Designing an antibody against ribosomal protein uL29

How can an antibody grip a small helical surface crowded with charge? The site on large ribosomal subunit protein uL29, from Candidatus Jorgensenbacteria, mixes glutamates, aspartates, lysines and arginines with scattered nonpolar side chains, so a binder must find surface to pack against while accommodating charges of both signs. Every structure and binding effect described here comes from computation, not experiment.

The target sequence: MKKKDLHAYREKPIPEIEKEIRESRARLEVLTFDLAGGKVKNIREVRAVKKTIAQLLTLRQARGGGGEQH

The starting antibody Fv: VH: QVQLQQSGAELARPGASVKLSCKASGYFYIFAYMQWLKQRPGQGLEWIGAISRFDGSTKFTQKFKDKATLTADKSSTTAYMQLSSLASEDSAVYYCARSGGQPYKFDYWGQGTTLTVSS VL: QAVVTQESALTTSPGETVTLTCRSSTGAVTAGQYANWVQEKPDHLFTGLIGGTSNRIPGVPARFSGSLIGDKAALIITGAQTEDEAIYFCALEYNGLAVFGGGTKLTVL

Modelled complex:
């Protein structure tokens, strides 16, 4: 996600960070499924979603709400 | 809770353009899509198109490709639909609906905006 | 263009299980068409129920479920309630675009 959005997420409650992780993982699943079926043309979104998941997991870890990363 | 607030009713003349808005409040997922739908009286729903919050890319049903233009505010959760070259068949209630993590998931809906096109 | 077909009307009673179906003109409905179910109540009140065939949207009562049954997508209401009287739309994805069915008017008597 972009620097401005990442900065805003540093201040959000852990439950909101977890909601964003959950939705981003759901989006990645759809994109991955559609890539396998030849339906997705925008690899830029796949990369952006993966990066955002990684950033949010790091923020959650730093806030003490930790789960293990995959 | 996500809420979608649409702009107020519009009255327009044939040949004019209107710009409808849809503002999301509350939690708004970064990769969400804002979708637009049309419902004429006594008829079902027509899907017009969608705009990505991520990159501003758009998709349209072919019928609306030259009728509708979708935009979004880069710094907020407000989406816009401009309808051009208005005709009587454009009189309808128009809805916005959010897609969460899945494309074309219609989890939250706006209250609708009534557009009346008359001479 | 693809056509999505639903029952025009169904009648059920409180406590009964009712199944609404969603058929595609192009063949059997697949998981890759991401069937969605939406409820319309009076005064144009739209509420999402199911996305991606079977995923209940948060806050939707557990009596609503979705699946693929035979060649169709299905919305199942287990133990229908009087407040479930509404119009139910399904939508299917075709080539990245959504197509809505005509809607099913459910009456609960």
């Amino acid at each position: 996600m972009k620097k401005k959005d990442l900065h805003a997420y540093r201040e959000k409650p852990i439950p909101e960070i977890e909601k964003e992780i959950r939705e981003s993982r759901a989006r990645l699943e759809v994109l991955t499924f559609d890539l396998a079926g030849g339906k997705v043309k925008n690899i830029r979104e796949v990369r952006a979603v993966k990066k955002t998941i990684a950033q949010l997991l790091t923020l959650r870890q730093a806030r003490g709400g930790g789960g293990e990363q995959h | 809770q996500v809420q979608l607030q649409q702009s107020g009713a519009e009255l327009a003349r044939p040949g004019a353009s209107v710009k409808l808005s849809c503002k999301a409040s509350g939690y708004f997922y970064i990769f969400a899509y804002m979708q637009w739908l049309k419902q004429r009286p006594g008829q079902g729903l027509e899907w017009i198109g969608a705009i990505s919050r991520f990159d501003g890319s758009t998709k349209f049903t072919q019928k609306f490709k030259d009728k509708a233009t979708l935009t979004a505010d880069k710094s907020s959760t407000t989406a816009y639909m401009q309808l051009s070259s208005l005709a009587s068949e454009d009189s309808a209630v128009y809805y916005c609906a959010r897609s969460g993590g899945q494309p074309y998931k219609f989890d939250y809906w706006g209250q609708g905006t009534t557009l009346t096109v008359s001479s | 263009q693809a056509v999505v077909t639903q029952e025009s009307a169904l009648t059920t009673s409180p406590g009964e299980t009712v199944t609404l179906t969603c058929r595609s003109s192009t063949g059997a409905v697949t998981a890759g068409q991401y069937a969605n179910w939406v409820q319309e109540k009076p005064d144009h009140l739209f509420t999402g129920l199911i996305g991606g065939t079977s995923n209940r949207i948060p806050g939707v009562p557990a009596r609503f479920s979705g699946s693929l049954i035979g060649d169709k997508a299905a919305l199942i209401i287990t133990g229908a309630q009087t407040e479930d009287e509404a119009i139910y739309f399904c939508a299917l994805e075709y080539n990245g675009l959504a197509v809505f069915g005509g809607g099913t008017k459910l009456t609960v008597l």

Numbering runs sequentially along each chain. Antibody residues are marked VH or VL, and unmarked residues belong to the target. Each round mutates the best design so far, called the parent, and is compared with it.

1. VH Phe54, in CDR-H2, rests against Glu45 and Ala48 on a target helix. What does VH F54L do? The mutation is predicted to be very harmful and is dropped. The variant has no reliable binding pose, but a plausible reason is that leucine, though hydrophobic, lacks the broad face needed to cover this stretch of helix.

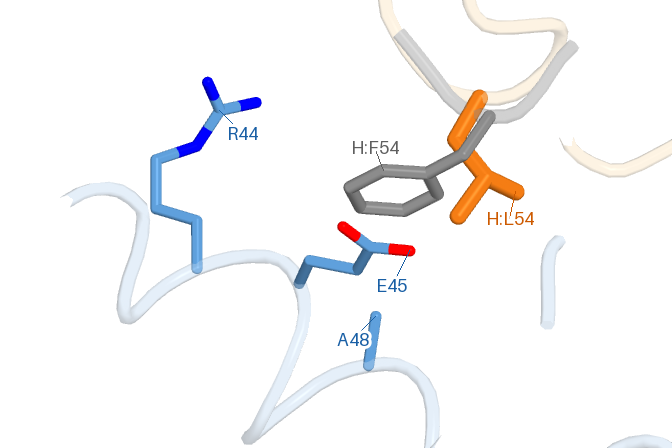
VH F54L near Arg44, Glu45 and Ala48, with the old side chain gray, the new one orange and target residues blue. Each close-up shows one of several predicted models, with close polar atoms joined by dashes; the description keeps to bonds found in a majority of the models.

2. VL Glu93, in CDR-L3, forms a salt bridge with Lys39 in a target loop, but also sits near the like charge of Asp34. How does the neutral amide of VL E93N fare? It is predicted to be harmful, and the parent stays. Its placement is uncertain, though losing the attraction to Lys39 may cost more than relieving the repulsion saves.

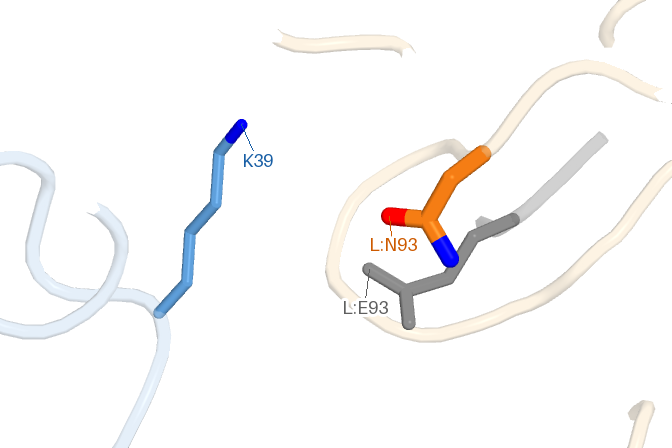
VL E93N beside Lys39.

3. In CDR-H1, VH Tyr27 packs against Lys19 and Glu20 and hydrogen-bonds to Glu20, while VH Ile30 touches Met1, Tyr9 and Glu20. In CDR-H3, VH Gly101 makes backbone hydrogen bonds to Glu23 and Arg27. What follows from VH Y27F + I30V + G101L? The set is predicted to be severely harmful and is discarded, with no dependable pose emerging. A lost hydroxyl, reduced packing or crowding near Arg27 could each be responsible.

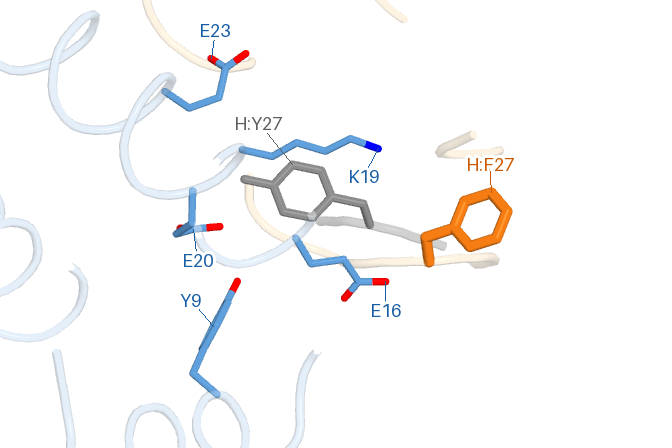
VH Y27F among Tyr9, Glu16, Lys19, Glu20 and Glu23.

4. VH Phe54 still lies on Glu45 and Ala48. What happens with VH F54W? This mutation is predicted to be helpful and enters the parent. Tryptophan keeps both contacts, extends to Arg44 and makes a backbone hydrogen bond to Lys2. Taken with the leucine result, this suggests that the position rewards a wide aromatic ring, which can cover a small alanine and the aliphatic stems of its charged neighbors.

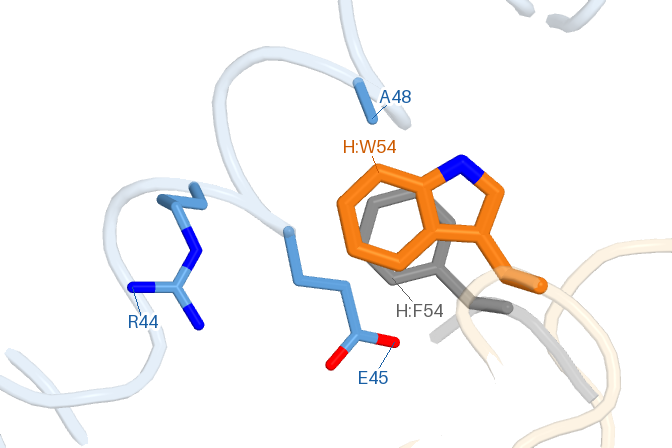
VH F54W with Arg44, Glu45 and Ala48.

5. VH Tyr27 now contacts Lys19, Glu20 and Glu23, and VH Tyr33 only grazes Arg27 and Glu45. VL Tyr34, in CDR-L1, packs against Val30 and Asp34 and hydrogen-bonds to the latter. What is the effect of VH Y27L + VH Y33W + VL Y34H? Together they are predicted to be harmless, without a clear gain, so the parent is retained. VH Leu27 lies on Tyr9 and Lys12 instead, VH Trp33 brushes Arg27, and VL His34 has no lasting contact. New packing may offset the lost hydrogen bonds, but the individual effects cannot be separated.

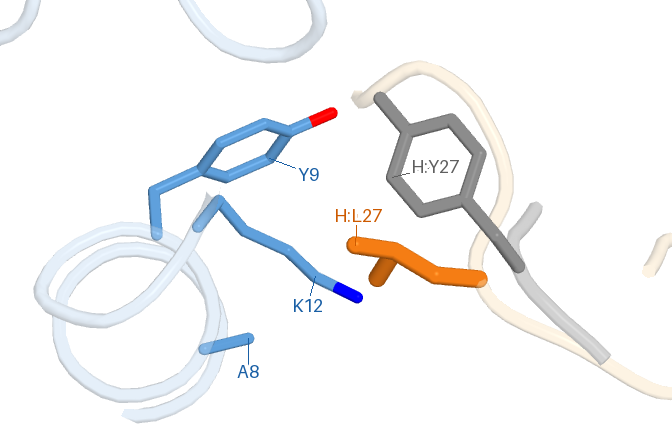
VH Y27L near Ala8, Tyr9 and Lys12.

6. VH Ile30 packs against Met1, Tyr9 and Glu20, and its backbone hydrogen-bonds to Glu20. How does VH I30W compare? The larger residue is predicted to be helpful and is carried forward. It keeps the backbone bond and lies against Met1 and Asp5, while VH Asp55 gains a salt bridge with Arg44. The indole probably suits the space beside the target's N-terminus, and the new charge pair may contribute too.

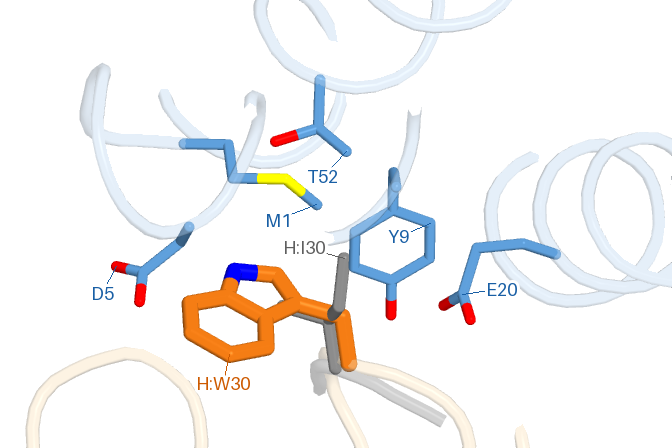
VH I30W with Met1, Asp5, Tyr9, Glu20 and Thr52.

7. In this parent, the only notable feature of VL Glu93 is its closeness to the like charge of Asp34. What comes of removing the side chain with VL E93G? The prediction is that this is very harmful, and glutamate stays. Glycine makes no stable contact, and both the VH Asp55 salt bridge to Arg44 and the VH Gly101 backbone bond to Arg27 disappear. Since asparagine also fared poorly, glutamate may help position the binder through its attraction to nearby Lys39.

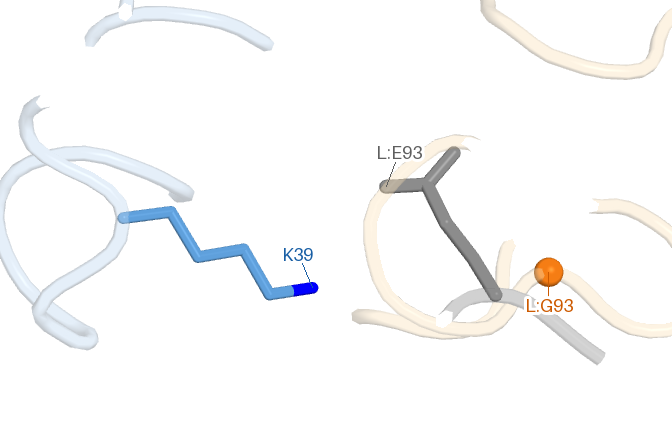
VL E93G near Lys39.

8. VH Pro103, in CDR-H3, has no persistent contact with the target. What does VH P103H bring? It is predicted to be strongly harmful and is not kept. No trustworthy pose results, and the contacts offer no explanation. Proline restricts the backbone, so it may hold the loop in a useful shape.

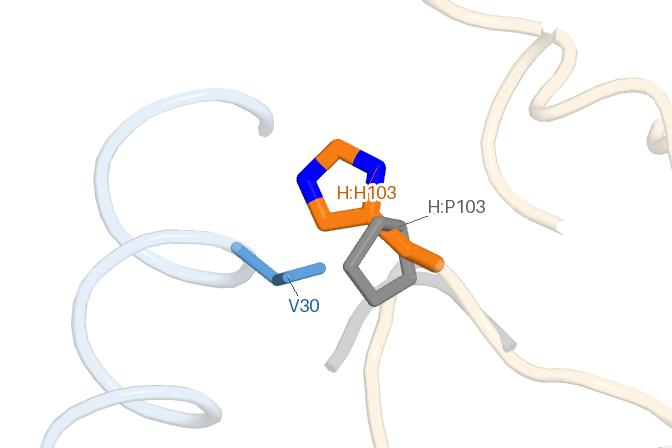
VH P103H near Val30.

9. Its neighbor VH Tyr104 also lacks a regular target contact. How does the design respond to VH Y104D? This mutation too is predicted to be very harmful, leaving the parent unchanged and the variant without a settled pose. Target contacts cannot account for it, although the ring may support packing within the antibody that a small, charged side chain cannot.

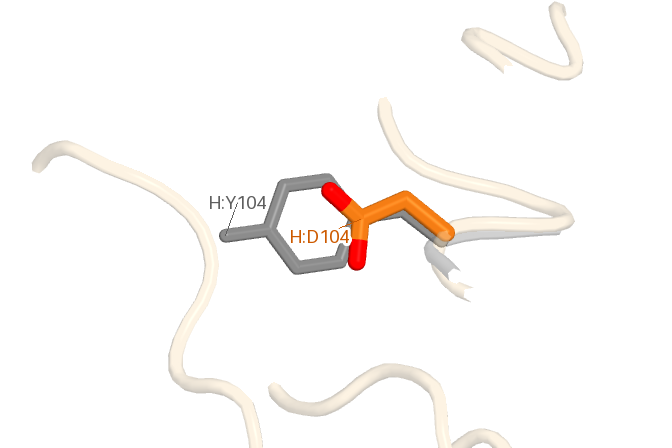
VH Y104D, with no target residue close enough to draw.

10. VH Tyr27 packs against Lys19 and Glu20 and hydrogen-bonds to Glu20, including its backbone. VH Asp55 pairs with Arg44, and VL Tyr34 lies on Val30, Phe33 and Asp34, hydrogen-bonding to Asp34. What about VH Y27M + VH D55E + VL Y34I? The combination is predicted to be highly harmful and is set aside, as no credible pose is found. It removes both hydroxyls and lengthens the acid, but round 5 replaced the same tyrosines harmlessly, so their loss alone is an incomplete explanation.

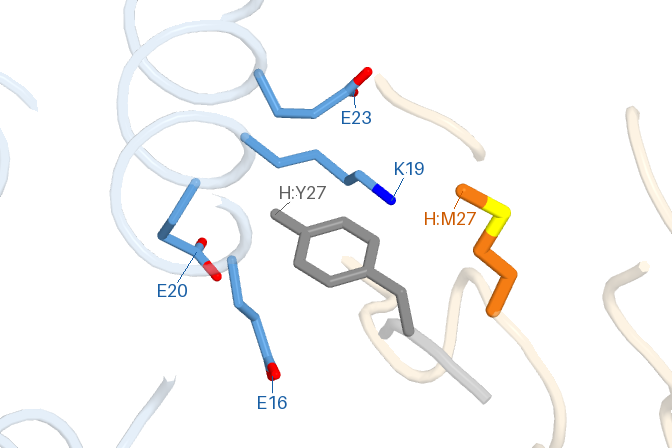
VH Y27M beside Glu16, Lys19, Glu20 and Glu23.

11. VH Tyr27 is still bonded to Glu20, VH Asp55 is paired with Arg44, and VL Glu93 is near Asp34. Where does VH Y27H + VH D55R + VL E93K lead? It is predicted to be very harmful and goes no further. The pose is unresolved. The charge reversals would put positive groups near Arg44 and Lys39, a plausible source of repulsion, though no single mutation can be blamed.

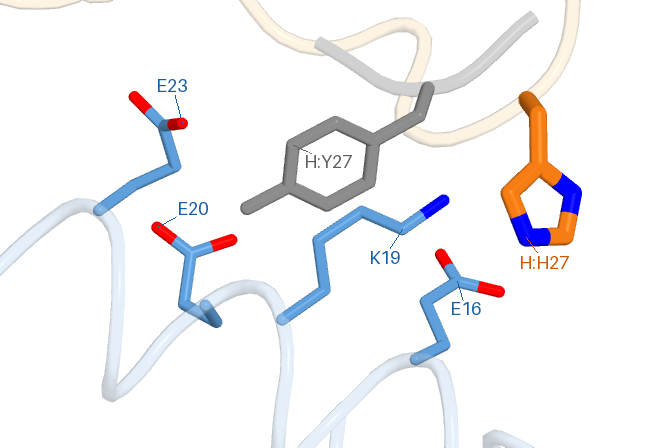
VH Y27H beside Glu16, Lys19, Glu20 and Glu23.

12. VH Lys105, in CDR-H3, sits close to the similarly positive Arg27. What results from VH K105Y? Despite removing that pairing, it is predicted to be severely harmful, and lysine is retained. Tyrosine finds no consistent target contact, although VH Gln102 now packs against Val30. These contacts do not explain the loss, which might arise from a change in loop shape.

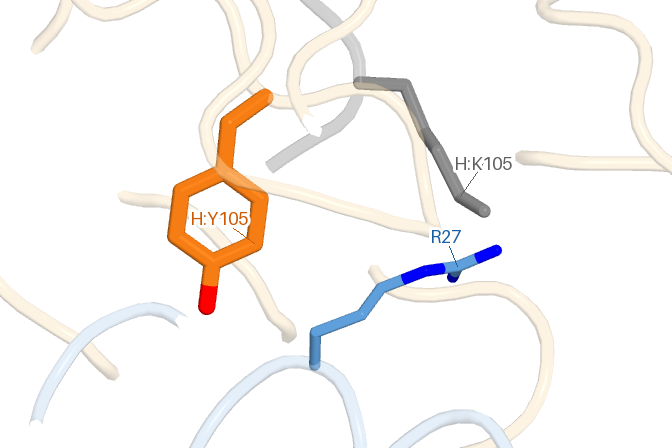
VH K105Y near Arg27.

13. VH Tyr29, in CDR-H1, touches Glu23; VH Gly101 makes backbone bonds to Glu23 and Arg27; and VL Gly96, in CDR-L3, has no lasting contact. How does VH Y29F + VH G101A + VL G96D perform? The set is predicted to be helpful, and all three mutations join the parent. VH Phe29 spreads over Glu23, Ser24 and Arg27. VH Ala101 packs against Ala26 and Arg27 and keeps a backbone bond to Arg27, while VL Asp96 just reaches Lys39. The framework residue VH Lys74 gains a salt bridge with Asp5, VH Lys105 is no longer close to Arg27, and VH Tyr27 loses its bond to the Glu20 backbone. Closer packing around Arg27 is a likely benefit, but the credit belongs to the set.

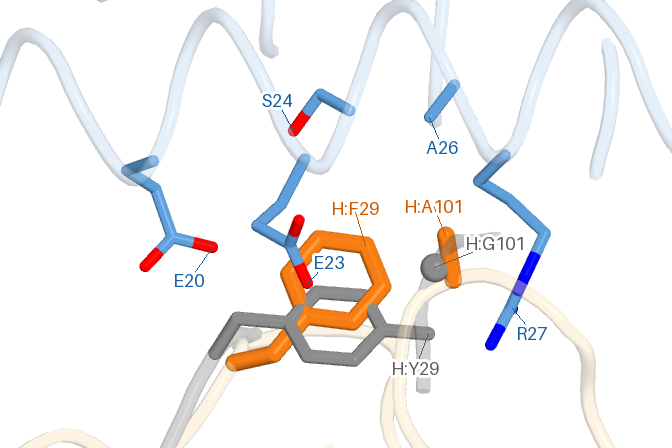
VH G101A + Y29F with Glu20, Glu23, Ser24, Ala26 and Arg27.

14. VH Gly56, in CDR-H2, does not regularly touch the target. Does VH G56D matter? It is predicted to be harmless but no better, and is not adopted. Aspartate likewise finds no partner, which probably explains the tolerance. Elsewhere, small gains in packing accompany the loss of the Asp5 salt bridge and the Ala26 contact.

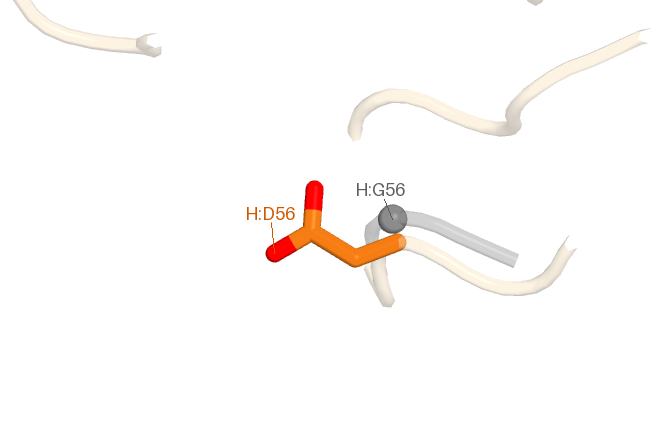
VH G56D, with no target residue within drawing range.

15. VH Arg53, also in CDR-H2, only skims Tyr9. What is the consequence of VH R53L? The swap is predicted to be harmful, so arginine remains. Leucine makes no sustained contact, and the VH Lys74 salt bridge is lost, although VH Phe29 gains Glu20 and VH Trp30 gains Tyr9. That bridge also vanished harmlessly in round 14, so it is a weak explanation. Arginine's charge may instead complement the acidic surface nearby.

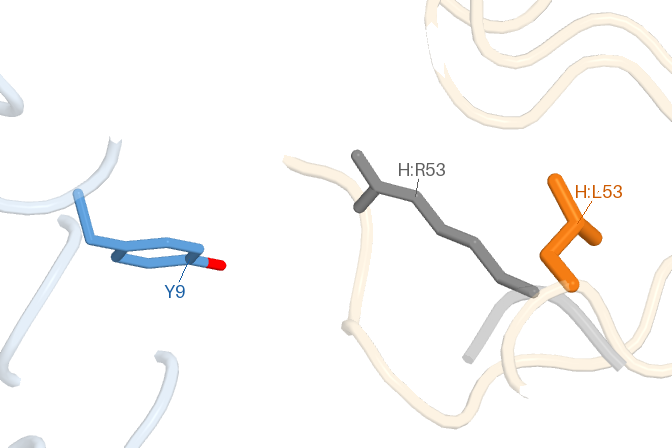
VH R53L beside Tyr9.

16. VH Phe31, in CDR-H1, packs against Ala48, Val49 and Thr52, while its backbone hydrogen-bonds to Arg27. What does VH F31V do? Valine is predicted to be very harmful and is rejected. No reliable pose remains to inspect, but the short, branched side chain probably cannot reach this largely nonpolar patch as the ring does.

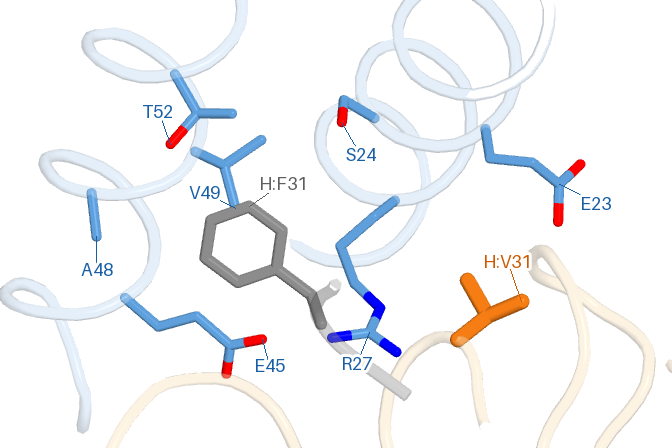
VH F31V with Arg27, Ala48, Val49, Thr52 and neighboring target residues.

17. VL Gly32, in CDR-L1, hydrogen-bonds to Lys39 through its backbone. How does VL G32L turn out? It is predicted to be harmless, with no clear advantage, and the parent keeps glycine. Leucine gives up the hydrogen bond and packs against Phe33 and Gly37, while VL Ala31 also reaches Phe33. The added packing seems to roughly balance the lost bond.

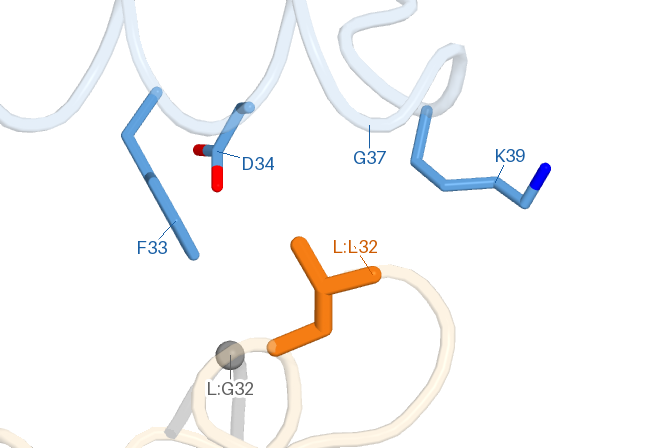
VL G32L with Phe33, Asp34, Gly37 and Lys39.

18. VH Phe31 covers Ala48, Val49 and Thr52, VH Asp55 pairs with Arg44, and VL Gly32 bonds to Lys39. What happens under VH F31L + VH D55S + VL G32I? These mutations are predicted to be strongly harmful together and are discarded, with no convincing pose. Losing the ring is a reasonable suspect given round 16, but the missing salt bridge or the branched isoleucine could also matter.

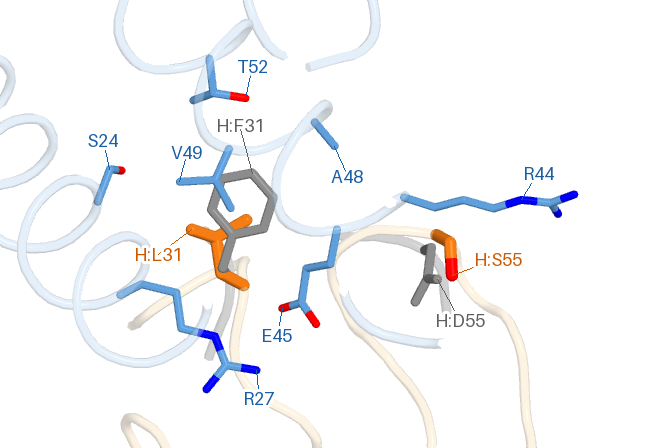
VH F31L + D55S near Arg27, Arg44, Glu45, Ala48, Val49 and Thr52.

The best design overall comes from round 13 and carries VH Y29F + I30W + F54W + G101A together with VL G96D. It is predicted to bind far better than the start, with a confidently modelled interface.

Its sequence: VH: QVQLQQSGAELARPGASVKLSCKASGYFFWFAYMQWLKQRPGQGLEWIGAISRWDGSTKFTQKFKDKATLTADKSSTTAYMQLSSLASEDSAVYYCARSGAQPYKFDYWGQGTTLTVSS VL: QAVVTQESALTTSPGETVTLTCRSSTGAVTAGQYANWVQEKPDHLFTGLIGGTSNRIPGVPARFSGSLIGDKAALIITGAQTEDEAIYFCALEYNDLAVFGGGTKLTVL

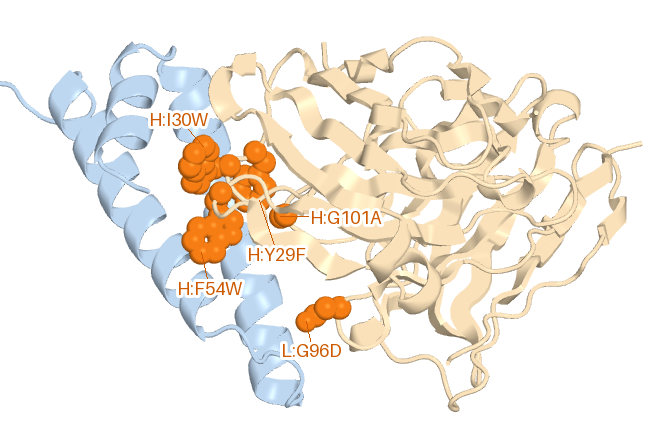
The whole final complex, with the target pale blue, the binder pale orange and the side chains that differ from the start as orange spheres.

What does this target want from a binder? The predictions favor large aromatic side chains laid against its helices: VH Trp54 on Arg44, Glu45 and Ala48, VH Phe31 on Ala48, Val49 and Thr52, and VH Trp30 by Met1 and Asp5. Around Arg27 they favor close packing and backbone hydrogen bonds. VH Phe29 and the small VH Ala101 fit here, though their benefit appears only as part of a set, and VH Gly100, Ala101 and Phe31 supply the bonds.

Polar contacts complete the modelled interface. VH Tyr27 bonds to Glu20 and VL Tyr34 to Asp34, although one combination replaces both without predicted loss. VL Glu93 pairs with Lys39, VH Asp55 with Arg44 and VH Lys74 with Asp5, with only the glutamate tested on its own.

The predictions argue against smaller aliphatic residues at VH 31 and 54 and against removing the acid at VL 93. They also favor keeping VH Arg53, Pro103, Tyr104 and Lys105, even though these show little or no favorable target contact when mutated. VH 56 and VL 32 tolerate the single mutations tried, without predicted gain.